# Side-chain choices in a minibinder for Protein SprT-like

The target is Protein SprT-like, possibly represented here by a single domain. Its binding site consists mostly of loops, with contributions from strands and helices, and mixes basic and other polar residues with leucines and aromatic rings.

Target sequence: MDEQQLQQLTEQLSLTYFKKPFRHRAYFNSRLKTTGGRYLLNSHNIELNKKYLTEHGQKELEGIIKHELCHYHLHLEGKGYKHRDKDFRTLLKEVGAPRFCTPLEKEKKPQRKVRTYKCEACGQTFLRKRKMDTSRYVCGKCGGKIKEIIKKG

Starting binder, 91 residues: NRRVREFKKLLDPEEIIDAGEDFDRIDFVMYLFSGEFSEDETEFQLENTLDELKDRLEDARNGSREERRRLRRVIRFMRRLIRRYRRFRRQ

In silico complex, binder last:
């Protein structure tokens, strides 16, 4: 699906489910990371995450588009357009749009990195999931200075 | 937006890393503070993220206890983040 096809799908969904034209732009944005889409308050455009189409199919993408169209139409009409507004919740149910998207698969995600710290004085090694503030903490065994050991990937 | 970028500088990197262990959307949340968006849009997207998490927790009522605990930790993080951002905006 290219961006012209995405634009046409969005326009079709707006007419089919909202009975109103979509007059702005819909496009894919790879910067969305793990979220499925968003409605932009200033431009009135809708951004979609292509990963939801490629991983979960067109029905998932359509649900995300309908979700964002709820924000779009309500915002432009001066109605409650935020997730907790009654207008939004009512419209979301009316058009059958999901409240949240199906999670992406994490098969490609590398294993969580474990940080290695080493005492410069006694050589004691420490494993942490979180970055240690070495300016504030010293080796618990000998009181020596600690540094992070950076492994080649 | 310069103000949004300034708020990002006030965040503790260790707190963000810790939140990321529980929250797969932490990168999206940090992207909201990139300065590409207005203060209103940043707050709107943060609120949407929090509300989605609350909906996921409600749907997980009959699910795994570990998943519910994870969602509660992420919701607490997002509530604090939004509170800090709203306070920053009022300055």
């Amino acid at each position: 699906m290219d961006e012209q096809q995405l634009q046409q799908l969005t326009e079709q969904l707006s007419l089919t489910y909202f009975k109103k034209p979509f007059r702005h732009r819909a496009y894919f944005n790879s910067r969305l990371k793990t979220t499925g889409g968003r409605y932009l308050l200033n431009s009135h455009n809708i951004e979609l995450n292509k990963k939801y189409l490629t991983e979960h199919g067109q029905k998932e993408l359509e649900g995300i588009i309908k979700h964002e169209l709820c924000h779009y139409h309500l915002h432009l009409e001066g109605k409650g357009y935020k997730h907790r507004d009654k207008d939004f919740r009512t419209l979301l149910k009316e058009v059958g749009a999901p409240r949240f998207c199906t999670p992406l698969e994490k098969e490609k995600k590398p294993q969580r990195k474990v940080r290695t710290y080493k005492c410069e004085a006694c050589g004691q090694t420490f494993l942490r999931k979180r970055k240690m503030d070495t300016s504030r903490y010293v080796c618990g065994k000998c009181g020596g200075k600690i540094k992070e050991i950076i492994k080649k990937g | 937006n310069r103000r949004v970028r300034e708020f990002k500088k006030l965040l503790d990197p260790e707190e963000i890393i810790d939140a990321g262990e529980d929250f797969d959307r932490i990168d999206f949340v940090m992207y909201l503070f990139s300065g590409e968006f207005s203060e209103d849009e940043t707050e709107f997207q943060l609120e949407n993220t929090l509300d989605e998490l609350k909906d996921r927790l409600e749907d997980a009522r009959n699910g795994s206890r570990e998943e519910r605990r994870r969602l509660r930790r992420v919701i607490r993080f997002m509530r604090r983040l939004i509170r800090r951002y709203r306070r920053f905006r009022r300055q």

In the starting design, binder helix 3 lies against target Arg31, Leu32, Thr35 and Arg38. Helix 4 runs from target Leu40 past His83 and Arg84 to Arg99 and Phe100. All structures and binding outcomes here are computer predictions, not measurements. Each candidate carries mutations made on the running best, which is initially the starting binder.

## 1. Glu21→Asp/Glu41→Leu/Asn48→Thr/Asp55→Met

Glu21→Asp/Glu41→Leu/Asn48→Thr/Asp55→Met gives a large predicted loss and is discarded. In the starting binder, Glu41 hydrogen-bonds to the backbone of target Leu41, Asn48 contacts target His83, and Asp55 forms salt bridges with target Arg84 and Arg99, while Glu21 is peripheral. The candidate cannot be placed reliably on the target, and no single mutation can be blamed.

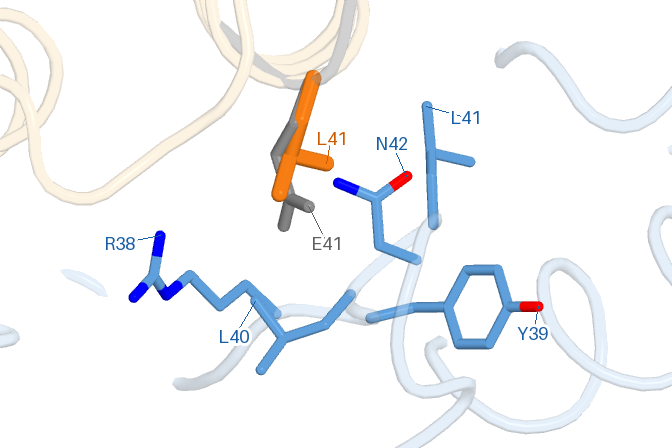
Glu41→Leu laid onto the earlier pose near target Leu40, Leu41 and Asn42, with the old side chain gray, the new one orange and target residues blue. Dashes in these pictures mark polar contacts in a single prediction; only those that persist from model to model count as bonds in the text.

## 2. Gln45→Leu

Gln45→Leu comes out behind in the prediction and is dropped. The glutamine rests against target Arg38 and hydrogen-bonds to the backbone of target Tyr39. A leucine side chain cannot make that bond, but its placement is uncertain, so the cause of the loss remains open.

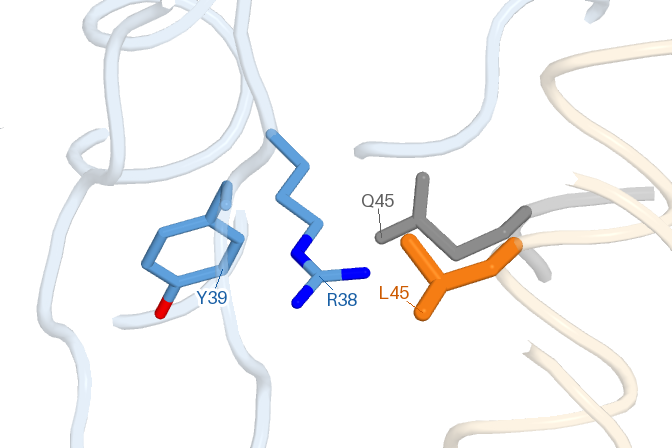
Gln45→Leu beside target Arg38 and Tyr39.

## 3. Phe44→His

With Phe44→His, the candidate falls far behind in the prediction. The phenylalanine nestles among target Tyr39, Leu41, His71, Tyr81 and Lys82, whereas the variant has no dependable binding geometry. A smaller, more polar ring probably suits this largely nonpolar patch poorly, and Phe44 stays.

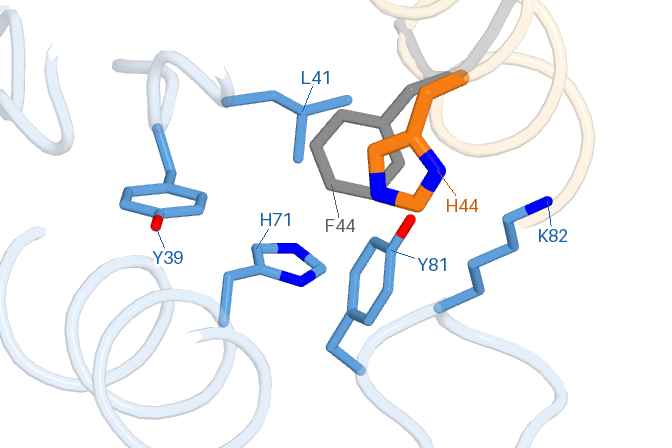
Phe44→His laid onto the earlier pose among target Tyr39, Leu41, His71, Tyr81 and Lys82.

## 4. Lys54→Thr

Lys54→Thr leaves the prediction about level and is not kept. The lysine lies against target Arg84; with threonine, that contact lapses and the binder shifts. Contact between these positively charged side chains may be worth little.

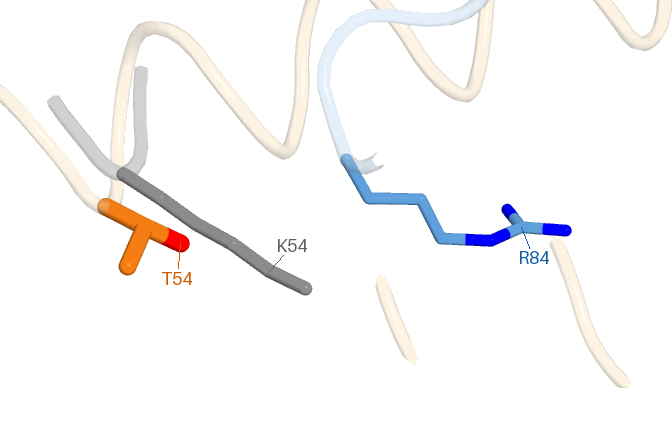
Lys54→Thr near target Arg84.

## 5. Ser38→Thr

Ser38→Thr makes little predicted difference, so serine remains. This binder loop position trades a hydrogen bond to target Asn42 for packing against the same residue, while binder Glu58 loses its salt bridge to target Arg99. Neither polar contact appears decisive.

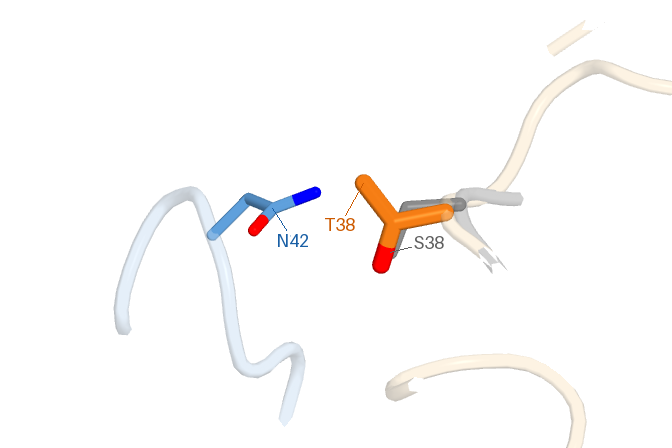
Ser38→Thr beside target Asn42.

## 6. Glu41→Asp

Glu41→Asp brings a predicted gain and becomes the running best. Both acids, in helix 4, touch target Leu40 and hydrogen-bond to the backbone of target Leu41. Aspartate also packs against that Leu41 and bonds to the backbone of target Asn42. The shorter side chain seems to position its carboxylate better along this loop, outweighing contacts lost at binder Arg56, Glu58 and Asp59.

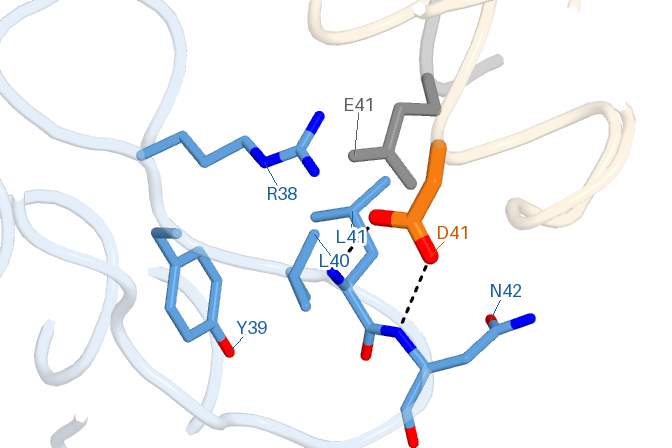
Glu41→Asp alongside target residues Arg38 through Asn42.

## 7. Phe44→Ile

A large predicted loss follows Phe44→Ile, which is set aside. The ring's contacts around target Leu41, His71 and Tyr81 give way to a complex that cannot be modelled with confidence. Since histidine also fares badly, the site probably needs a broad, flat, nonpolar side chain: neither hydrophobicity nor a ring alone seems sufficient.

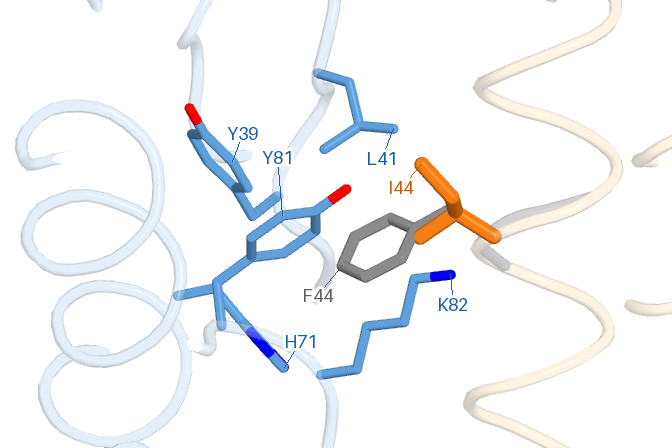
Phe44→Ile laid onto the earlier pose among target Tyr39, Leu41, His71, Tyr81 and Lys82.

## 8. Asp27→Leu/Phe28→Met/Phe37→Val/Gln45→Ala

Asp27→Leu/Phe28→Met/Phe37→Val/Gln45→Ala roughly ties with the running best and is not adopted. As the binder shifts, its position 28 loses target Leu32 and Thr35, position 45 loses target Arg38 and Tyr39, and position 37 keeps only target Leu40. Position 27 has no lasting contact either way. Binder Arg56 and Asp59 regain contacts, but the interface does not clearly explain the tie.

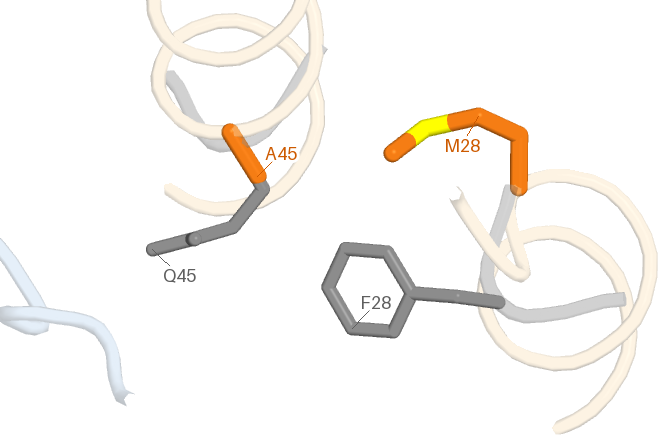
Phe28→Met/Gln45→Ala with the old binder laid onto the new pose and no target residue near enough to draw.

## 9. Phe23→Val

Phe23→Val comes out ahead in the prediction and is carried forward. Phenylalanine in this binder loop has no consistent partner, whereas valine lies against target Lys129 and Arg130. The binder also moves, bringing its Ile17 to target Arg128, Asp24 to target Lys33, and Asp51 into a hydrogen bond with target His83. The gain may owe as much to this repositioning as to valine's own contacts.

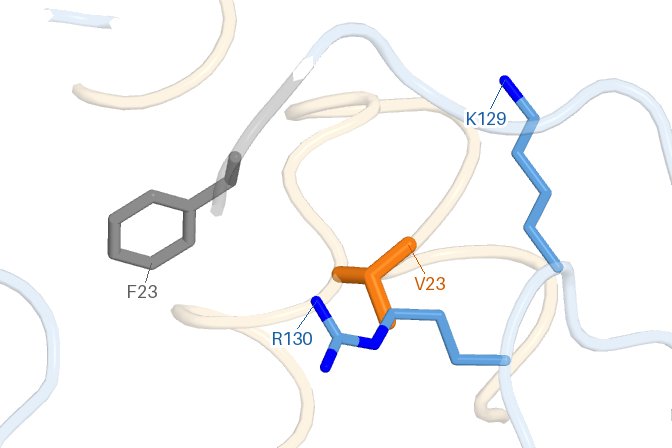
Phe23→Val near target Lys129 and Arg130, with the old binder laid onto the new pose.

## 10. Arg56→Ile

The prediction hardly changes with Arg56→Ile, and arginine is retained. Its hydrogen bond to the backbone of target Thr34 gives way to a glancing contact with target Phe100 as the binder shifts. This arginine changes partners between candidates, which suggests a minor role.

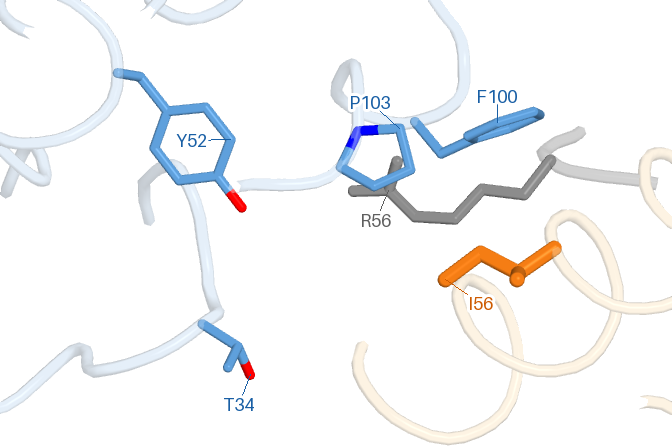
Arg56→Ile with target Thr34, Tyr52, Phe100 and Pro103.

## 11. Phe28→Asp

Phe28→Asp yields a predicted gain and takes over as the running best. The phenylalanine, in helix 3, only grazes target Arg31, Leu32 and Arg38. Aspartate hydrogen-bonds to the backbone of target Lys33, Thr34 and Thr35 and to both threonine side chains. A loop offering backbone amides and hydroxyls can cradle a carboxylate, which plausibly explains the gain. In the shifted complex, binder Asp24 and Asp27 also form salt bridges with target Lys106 and Lys33, respectively.

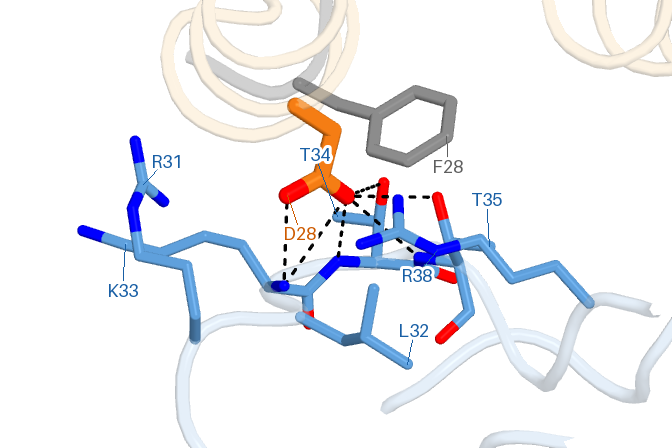
Phe28→Asp beside target residues Arg31 through Thr35 and Arg38.

## 12. Arg25→Gly

Arg25→Gly is about neutral in the prediction, so the running best stands. The arginine's salt bridge to target Glu107 disappears, and the glycine backbone hydrogen-bonds to target Thr34. The binder shifts, with gains and losses elsewhere that appear to cancel.

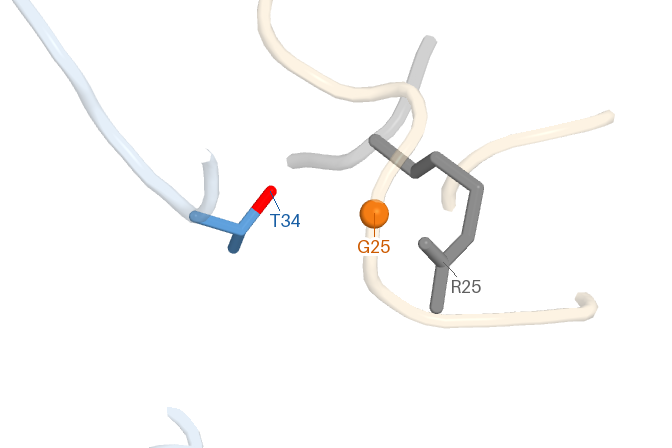
Arg25→Gly near target Thr34, with the old binder laid onto the new pose.

## 13. Asp18→Glu/Val23→Tyr/Arg25→Gly/Phe37→Tyr

Asp18→Glu/Val23→Tyr/Arg25→Gly/Phe37→Tyr comes out ahead in the prediction, and all four mutations are kept. Binder Tyr37 preserves the ring's packing against target Arg38 and Leu40 and adds hydrogen bonds to target Arg38 and Glu47. In the repositioned binder, Glu18 has no stable contact, Tyr23 loses valine's contact with target Val114, and Gly25 just brushes target Thr34. The hydroxyl of Tyr37 is an attractive explanation, but no candidate tests it alone.

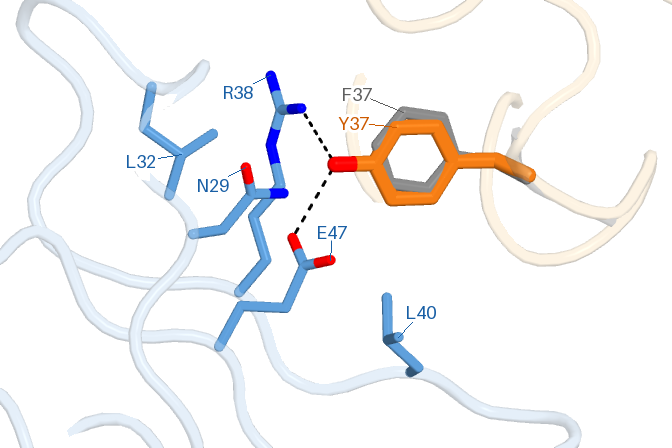
Phe37→Tyr near target Arg38, Leu40 and Glu47, with the old binder laid onto the new pose.

## 14. Tyr31→Arg

Tyr31→Arg produces no clear predicted change and is passed over. The tyrosine hydrogen-bonds to target Asn29 and lies against target Arg31 and Leu32. Arginine keeps only the Arg31 contact and brings like charges together. These changes look unfavorable and do not account for the even result.

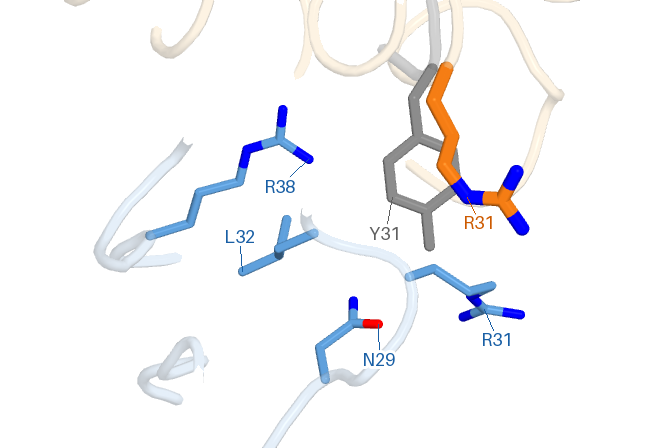
Tyr31→Arg with target Asn29, Arg31, Leu32 and Arg38.

## 15. Pro13→Glu/Asp28→Phe/Tyr31→Leu/Lys54→Glu

Pro13→Glu/Asp28→Phe/Tyr31→Leu/Lys54→Glu lands far behind in the prediction and is rejected. Binder Phe28 touches target Leu32 and Arg38 but lacks aspartate's hydrogen bonds, and Leu31 gives up the bond to target Asn29. Binder Glu54 gains a salt bridge with target Arg84, while position 13 remains outside the interface. Losing the aspartate's network probably contributes, although the combined mutations and the binder's movement prevent a firm assignment.

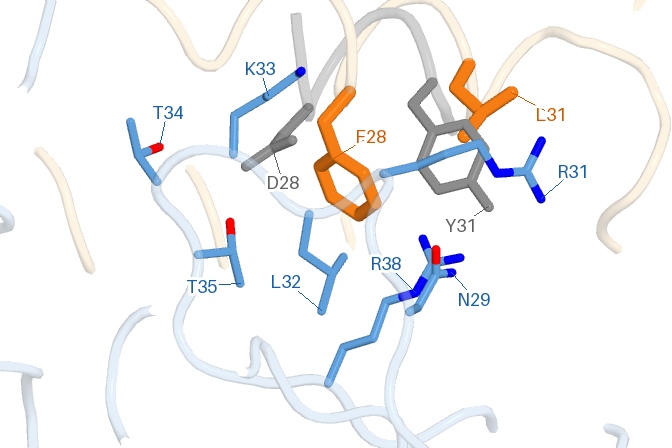
Asp28→Phe/Tyr31→Leu near target Asn29, Arg31 through Thr35, and Arg38.

## 16. Gly25→Ser/Asp28→Met/Gln45→Met/Asp59→Ile

Gly25→Ser/Asp28→Met/Gln45→Met/Asp59→Ile incurs a large predicted loss and is not kept. Binder Met28 and Met45 still pack against the target, but their positions lose the hydrogen bonds to the target's Lys33–Thr35 loop and Tyr39, respectively. Binder Ile59 exchanges a salt bridge with target Arg99 for contact with target Phe100, and Ser25 has no regular partner. Nonpolar packing seems a poor replacement for these polar contacts taken together.

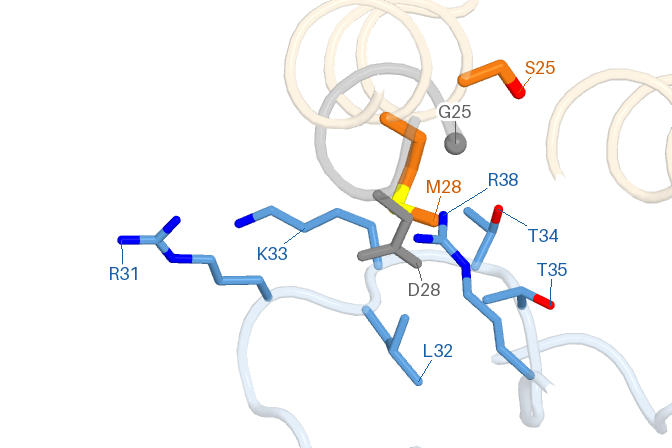
Gly25→Ser/Asp28→Met near target residues Arg31 through Thr35 and Arg38.

## 17. Asp55→Trp

Asp55→Trp comes out about even, leaving the running best in place. Aspartate forms salt bridges with target Arg84 and Arg89 and touches target Phe100. Tryptophan instead spreads across target His83, Arg89, Arg99 and Phe100, and this broader packing may offset the lost charge pairing.

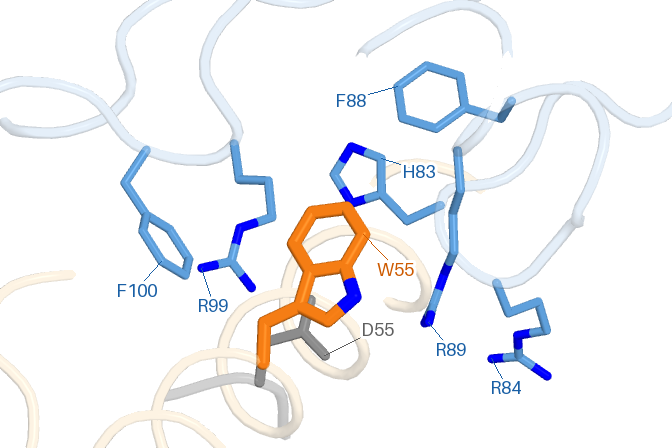
Asp55→Trp among target His83, Arg84, Arg89, Arg99 and Phe100.

## What the target wants from a binder

The best design overall is candidate 13, which comes out far ahead of the start in the prediction and has a confidently modelled interface. It carries Asp18→Glu/Phe23→Tyr/Arg25→Gly/Phe28→Asp/Phe37→Tyr/Glu41→Asp.

Final binder: NRRVREFKKLLDPEEIIEAGEDYDGIDDVMYLFSGEYSEDDTEFQLENTLDELKDRLEDARNGSREERRRLRRVIRFMRRLIRRYRRFRRQ

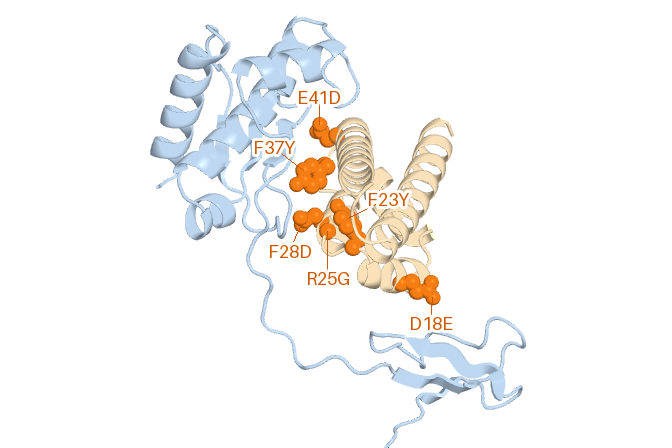
The whole final complex, with the target pale blue, the binder pale orange and side chains that differ from the start shown as orange spheres.

The predictions favor an aromatic anchor combined with short acids that hydrogen-bond to the target's backbone. Binder Phe44 supplies the anchor among target Leu41, His71, Tyr81 and Lys82. Binder Asp28 engages the target's Lys33–Thr35 loop, and binder Asp41 the backbone at target Leu41. Single mutations support all three choices. Binder Tyr37, which reaches target Arg38 and Glu47, is favored only as part of a group.

Along helix 4, binder Glu47, Asp51, Asp55 and Asp59 complement the target's Lys82, Arg84, Arg89 and Arg99, although tryptophan serves about equally at position 55. Binder positions 25, 31, 38, 54 and 56 each tolerate the single mutation tried.

The predictions argue against histidine or isoleucine at binder position 44 and against replacing Asp28 with a nonpolar residue. They also disfavor leucine in place of Gln45, though alanine there is tolerated within one combination. Where this target's loops offer hydrogen bonds, the predictions favor a short, well-placed carboxylate over added bulk.